# Tuning a nanobody against a bacterial SnoaL-like protein

The target is a bacterial SnoaL-like domain-containing protein: MTTAIEEKNTAFVLDALDTLFNKKDYEKAAQFWSDAYVQHSRHVPAGRDGLFGLVRSLSDIRFEYDMVIAKDDFVWVHSRYTSSATPAAMIALDILRIEDGKLVEHWDVLQDEPTRSESAGGYPMFGNTFPDEQ

The starting nanobody, numbered sequentially along its chain: QVQLQESGGGLVQAGGSLRLSCTYSGQTSLLGRMGWFRQAPGKERETVATIFLNVDITQYADAVKGRFTISRDNAKDTVYLEMNSLKPEDTAVYYCASEYFFSGSSGWDNWGQGTQVTVSS

Predicted starting complex, target first:
Amino acid sequence: MTTAIEEKNTAFVLDALDTLFNKKDYEKAAQFWSDAYVQHSRHVPAGRDGLFGLVRSLSDIRFEYDMVIAKDDFVWVHSRYTSSATPAAMIALDILRIEDGKLVEHWDVLQDEPTRSESAGGYPMFGNTFPDEQ
Amino acid sequence: QVQLQESGGGLVQAGGSLRLSCTYSGQTSLLGRMGWFRQAPGKERETVATIFLNVDITQYADAVKGRFTISRDNAKDTVYLEMNSLKPEDTAVYYCASEYFFSGSSGWDNWGQGTQVTVSS
Repeated sequence: MTTAIEEKNTAFVLDALDTLFNKKDYEKAAQFWSDAYVQHSRHVPAGRDGLFGLVRSLSDIRFEYDMVIAKDDFVWVHSRYTSSATPAAMIALDILRIEDGKLVEHWDVLQDEPTRSESAGGYPMFGNTFPDEQ
Repeated sequence: QVQLQESGGGLVQAGGSLRLSCTYSGQTSLLGRMGWFRQAPGKERETVATIFLNVDITQYADAVKGRFTISRDNAKDTVYLEMNSLKPEDTAVYYCASEYFFSGSSGWDNWGQGTQVTVSS
């Protein structure tokens, strides 16, 4: 059973990701991320400034989500990112830790979104349709 | 496809300097990060320095901090490794590599053929 804190953390993380990636409101986004933010991803430069700088440099990047699970201080987001800088969309599992009402730490696991012919099982990694069937 | 070509390797005396170049071509708008790696005989390949192309954020291995500098010249589609105060233990084949933005693989999607750097005592 999800606690009230875990529901609040879920809403907080989704609002933060939408604010940064979709709305690109960096002033508001800075209120979600700690100035001591720790980044574990091999793909994202260190710190809040590294993340925000990368997003600024990818002006067409968009974020979508599917499944979200929260446990204690952690929120796990099944995410889809699109940008002209990547030939395929990126399917991610984003893991975020919250402390004192701020995003303080992030990990991810990524794979390229498969087409139907690339999928071994014939089911999409995100949503209900394969990207090459749009 | 991205193609990478290294140049600038050679023989140098300890304490000397050398600059490596890596020219990149092809679908370069897809590149997120580039790096220099090295492999000495009998050792595993190791990271030397990396640079995020869009934001110019760099990282260095501890063994080369303060001595090596990675930089880029976007007008020439070239990344450099300036190596100063070279030591015999810097002797290795140096490789340039590139990585697409948010690559879903284990990273470093494209590699050059390598250039030999030999530091004599």

All structures and binding effects here come from a computer model's assessment of the interface, not from measurements.

## 1. What do Asn54Lys and Phe102Asn do to the nanobody?

Prediction: Binding is expected to weaken sharply, so the starting design remains the current lead.

Binder Asn54 in CDR2 hydrogen-bonds to target Ser57, while Phe102 in CDR3 sits in a largely hydrophobic target patch including Leu54, Leu58, Met90 and Leu110. The mutant cannot be placed reliably. A small polar asparagine probably suits that patch poorly, though either replacement could be responsible.

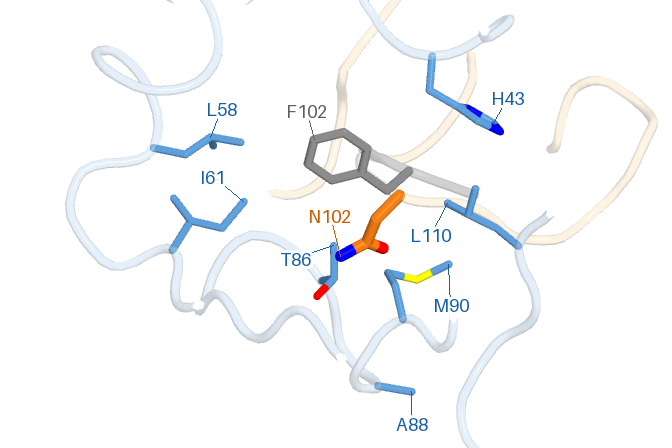
Phe102Asn overlaid on the earlier pose near target Leu58, Met90 and Leu110, with the old side chain gray, the new one orange and target residues blue. In every panel, a dashed line is a polar contact in that particular model; the text counts only contacts that most of the models share.

## 2. How do Leu30Met and Ser106Ile fare?

Prediction: This mutant underperforms the current lead in silico and is dropped.

Binder Leu30 in CDR1 rests against target Ala85 and Pro87, and Ser106 in CDR3 only grazes target Arg42. With no dependable model of the mutant complex, the contacts leave the cause open.

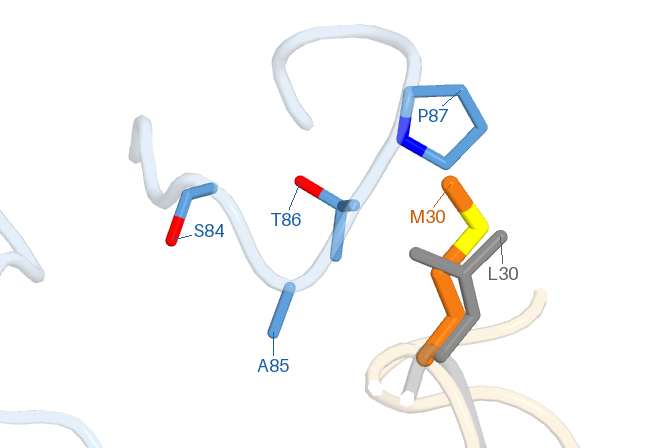
Leu30Met beside target Ala85, Thr86 and Pro87.

## 3. What happens with Tyr100Arg and Phe101Leu?

Prediction: The pair is predicted to strengthen binding, and this mutant becomes the current lead.

In CDR3, Tyr100 has no consistent partner, whereas Arg100 lies against target Pro87 and forms a salt bridge with target Asp112. The smaller Leu101 keeps target Leu58 but gives up Leu54 and Ala85, and binder Phe52 loses target Val44. The new charge pair plausibly outweighs the lost packing.

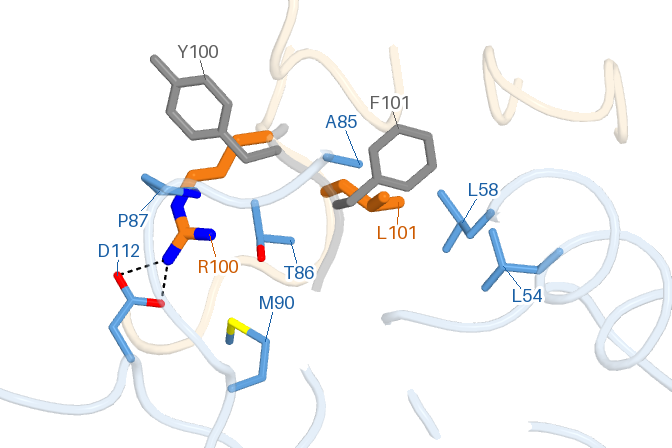
Tyr100Arg and Phe101Leu with target Leu58, Pro87 and Asp112.

## 4. Do Arg33Met and Val55Thr make a difference?

Prediction: Computed binding is reduced, and neither replacement is kept.

Methionine at CDR1 position 33 removes a positive charge near target Arg42 but hardly engages that residue. In CDR2, Thr55 meets target Gly53 as valine does, while binder Phe52 trades target His43 for Val44. Any relief of charge repulsion seems too small to offset the other changes.

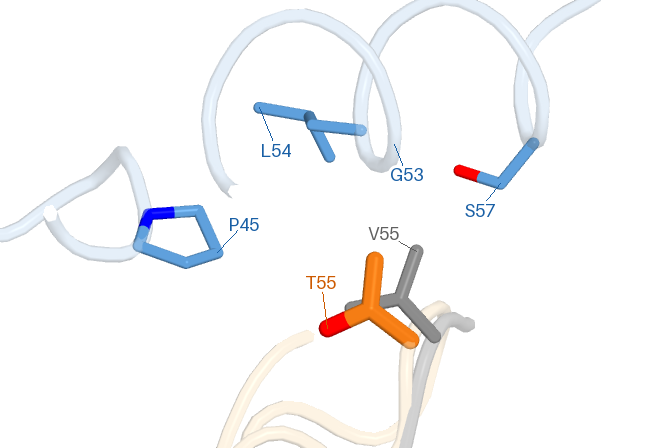
Val55Thr near target Pro45, Gly53 and Ser57.

## 5. What about Phe52Val with Ser103Leu?

Prediction: The mutant underperforms by a wide margin in silico, leaving the current lead in place.

Binder Phe52 in CDR2 lies against target His43 and Pro45, while Ser103 in CDR3 just brushes that histidine. The model finds no convincing placement for the mutant. Valine may be too short to cover the surface the ring does.

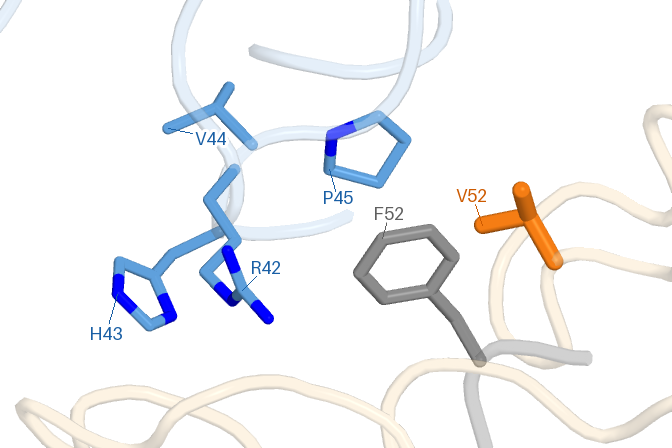
Phe52Val beside target His43, Val44 and Pro45.

## 6. How does Arg33Gln combine with Phe52His?

Prediction: Together they are predicted to diminish binding greatly, and both are discarded.

Glutamine removes the binder's charge beside target Arg42, and histidine puts a smaller, more polar ring where Phe52 meets target His43 and Pro45. The resulting complex is uncertain, but this target loop may prefer a broad hydrophobic face.

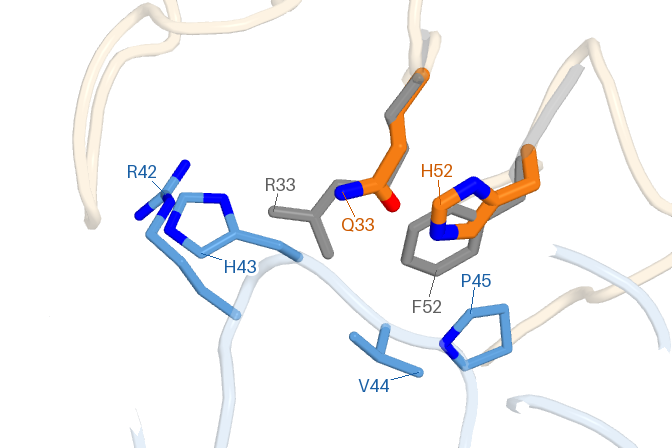
Arg33Gln and Phe52His overlaid on the earlier pose, with target Arg42, His43 and Pro45.

## 7. What follows from Ile57Tyr and Ser106Asp?

Prediction: Modelled binding is improved, so both replacements join the current lead.

In CDR2, Tyr57 keeps isoleucine's contact with target Pro45 and also reaches Ala46, hydrogen-bonding to its backbone. Binder Asp106 skims target Arg42, where serine has no lasting contact, and binder Leu30 picks up target Ala85. Tyrosine's reach and aspartate's complementary charge could both contribute.

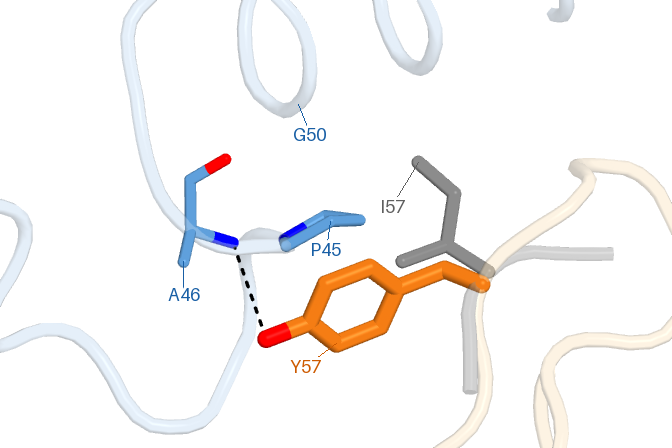
Ile57Tyr with target Pro45, Ala46 and Gly50.

## 8. Where do Leu101Tyr and Ser103Asn take the design?

Prediction: Binding is predicted to weaken markedly, and the current lead stands.

Binder Tyr101 touches target Leu54 and Ala85 as well as Leu58. Binder Asn103 turns a glancing contact into a backbone hydrogen bond with target His43, and binder Val55 gains target Leu54. These additions do not explain the decline: a busier interface need not be a better one.

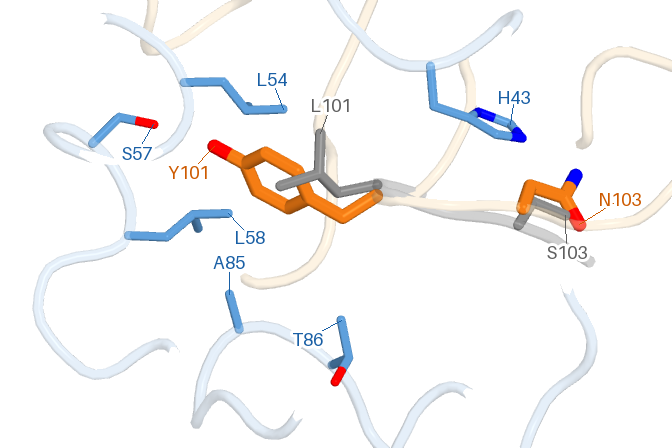
Leu101Tyr and Ser103Asn among target His43, Leu54, Leu58 and Ala85.

## 9. What is the effect of Arg33Glu and Leu101Lys?

Prediction: In silico, this mutant heavily underperforms and is set aside.

Despite their like charges, binder Arg33 hydrogen-bonds to the backbone of target Arg42 in the current lead. Glutamate cannot donate such a bond, and lysine brings a charge to where Leu101 meets target Leu58. Either might explain why no trustworthy complex emerges.

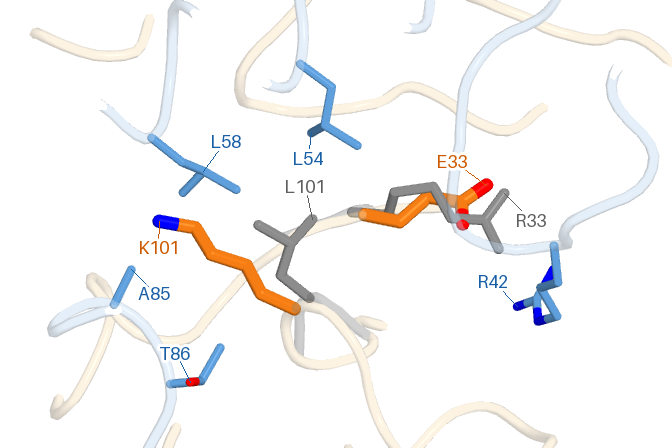
Arg33Glu and Leu101Lys with target Arg42, Leu54 and Leu58.

## 10. How do Arg100Glu and Leu101Pro play out?

Prediction: Expected binding is greatly reduced, so neither is carried forward.

Glutamate reverses the charge that pairs with target Asp112. Proline replaces the leucine touching target Leu58 and may distort CDR3. Both are plausible liabilities, though the mutant's position on the target is unresolved.

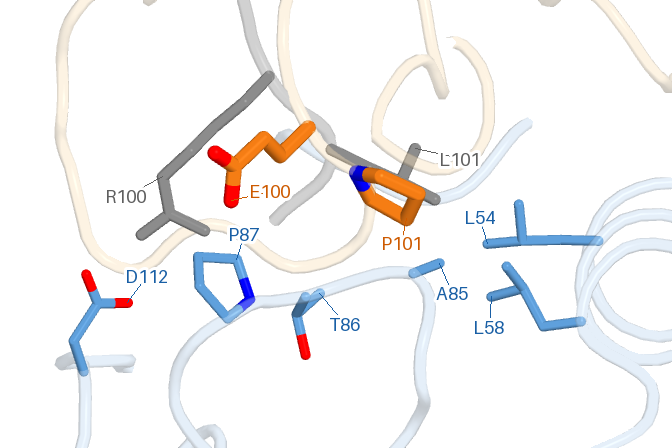
Arg100Glu and Leu101Pro near target Leu58, Pro87 and Asp112.

## 11. What changes with Tyr57His and Asp106Asn?

Prediction: These replacements are predicted to diminish binding, and the current lead is retained.

Binder His57 still meets target Pro45 but loses both the packing and the hydrogen bond at Ala46, perhaps because it is shorter. Binder Asn106 grazes target Arg42 without aspartate's charge, and binder Leu30 loses target Ala85.

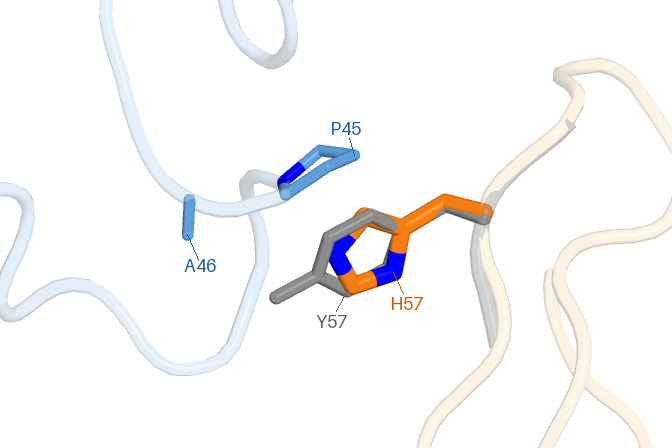
Tyr57His beside target Pro45 and Ala46.

## 12. How does Tyr57Ile pair with Arg100Glu?

Prediction: Modelled binding weakens substantially, and the mutant is dropped.

Binder Ile57 touches target Pro45 and Gly50 but no longer Ala46. Glu100 keeps neither of arginine's target partners, Pro87 and Asp112. Elsewhere, binder Val55 gains target Gly53 and binder Leu30 loses target Ala85. Giving up a salt bridge and a hydrogen bond together is the likely cost.

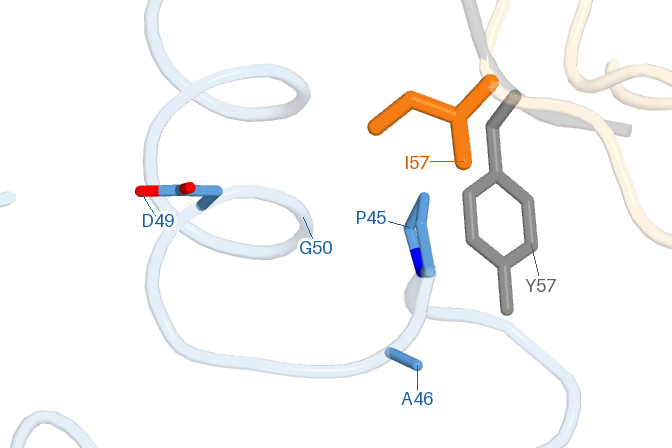
Tyr57Ile with target Pro45, Ala46, Asp49 and Gly50.

## 13. What do Leu30Phe and Phe102Leu bring?

Prediction: This mutant outperforms the current lead in silico and takes its place.

Binder Phe30 covers target Ala85, Thr86 and Pro87, as leucine does. Leu102 retains target His43 and Thr86 but releases Leu54, Leu58, Met90 and Leu110, while binder Ser103 gains a backbone hydrogen bond to target His43. A smaller side chain may let CDR3 settle differently, but the contacts alone do not clearly account for the gain.

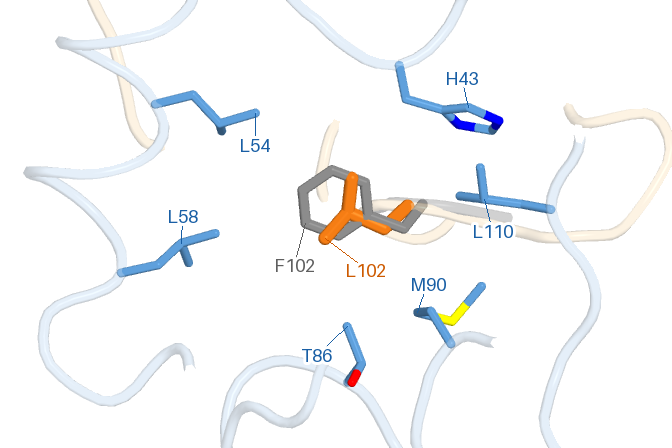
Phe102Leu among target His43, Leu58, Thr86 and Met90.

## 14. What comes of Ser29Thr and Tyr57Ile?

Prediction: Computed binding is reduced, so both are left behind.

In CDR1, Thr29 loses serine's faint contact with target Ala85. Binder Ile57 keeps target Pro45 but forfeits Ala46 and its hydrogen bond, which looks like the larger loss.

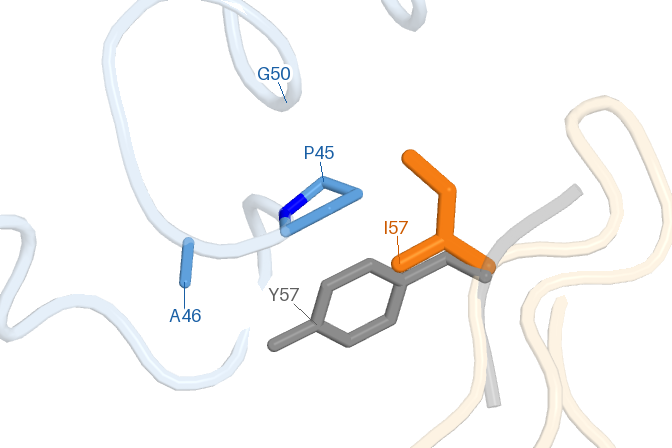
Tyr57Ile near target Pro45, Ala46 and Gly50.

## 15. How do Phe52Ala and Arg100Trp compare?

Prediction: The pair is predicted to weaken binding severely, and the current lead holds.

Alanine removes the binder's ring from target His43 and Pro45, and tryptophan cannot replace arginine's salt bridge to target Asp112. Either loss could be why the model cannot settle on a bound arrangement.

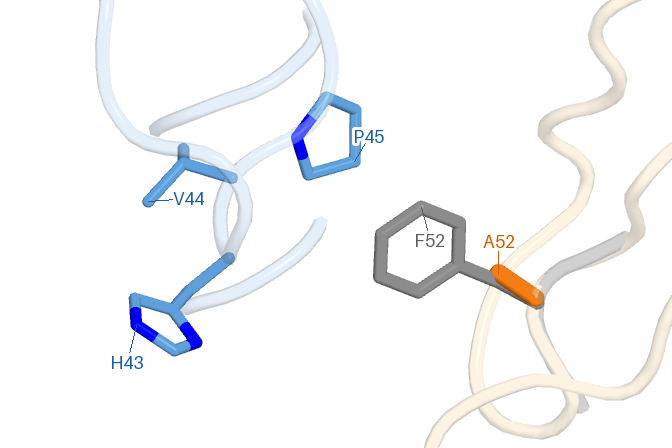
Phe52Ala overlaid on the earlier pose beside target His43, Val44 and Pro45.

## What does this target want from a binder?

The best design overall is mutant 13: QVQLQESGGGLVQAGGSLRLSCTYSGQTSFLGRMGWFRQAPGKERETVATIFLNVDYTQYADAVKGRFTISRDNAKDTVYLEMNSLKPEDTAVYYCASERLLSGSDGWDNWGQGTQVTVSS

It carries Leu30Phe, Ile57Tyr, Tyr100Arg, Phe101Leu, Phe102Leu and Ser106Asp, and far outperforms the start in silico, with a confidently modelled interface.

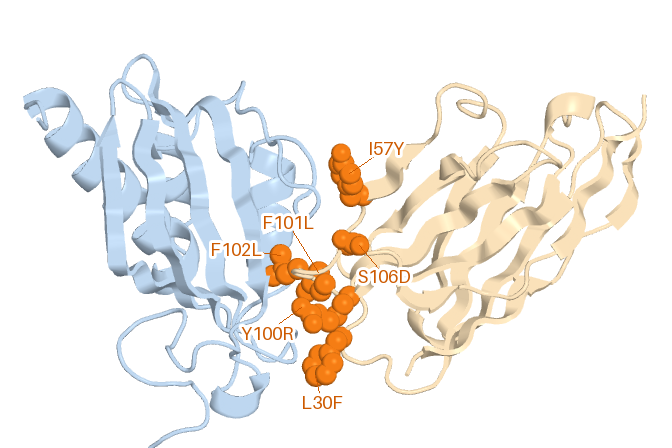
The final complex, with the target pale blue, the binder pale orange and side chains that differ from the start as orange spheres.

Every mutant pairs two replacements, so individual preferences are inferences. The predictions favor aromatic binder residues along the target's His43 to Ala46 loop: Phe52 for packing, and Tyr57 for packing plus a hydrogen bond. They also favor a positive Arg100 opposite target Asp112, a hydrophobic Phe30 against target Ala85 to Pro87, and leucines at binder positions 101 and 102.

Polar contacts complete the interface. Binder Arg33 and Glu99 engage target Arg42, binder Asn54 bonds to target Ser57, and binder Ser103 bonds to target His43. Of these, Glu99 is never varied.

The predictions argue against shrinking Phe52, shortening Tyr57, removing the charge at 100, or placing tyrosine, lysine or proline at 101 or asparagine at 102. They also favor keeping Arg33: although it sits beside another arginine, every mutant that replaces it underperforms in silico.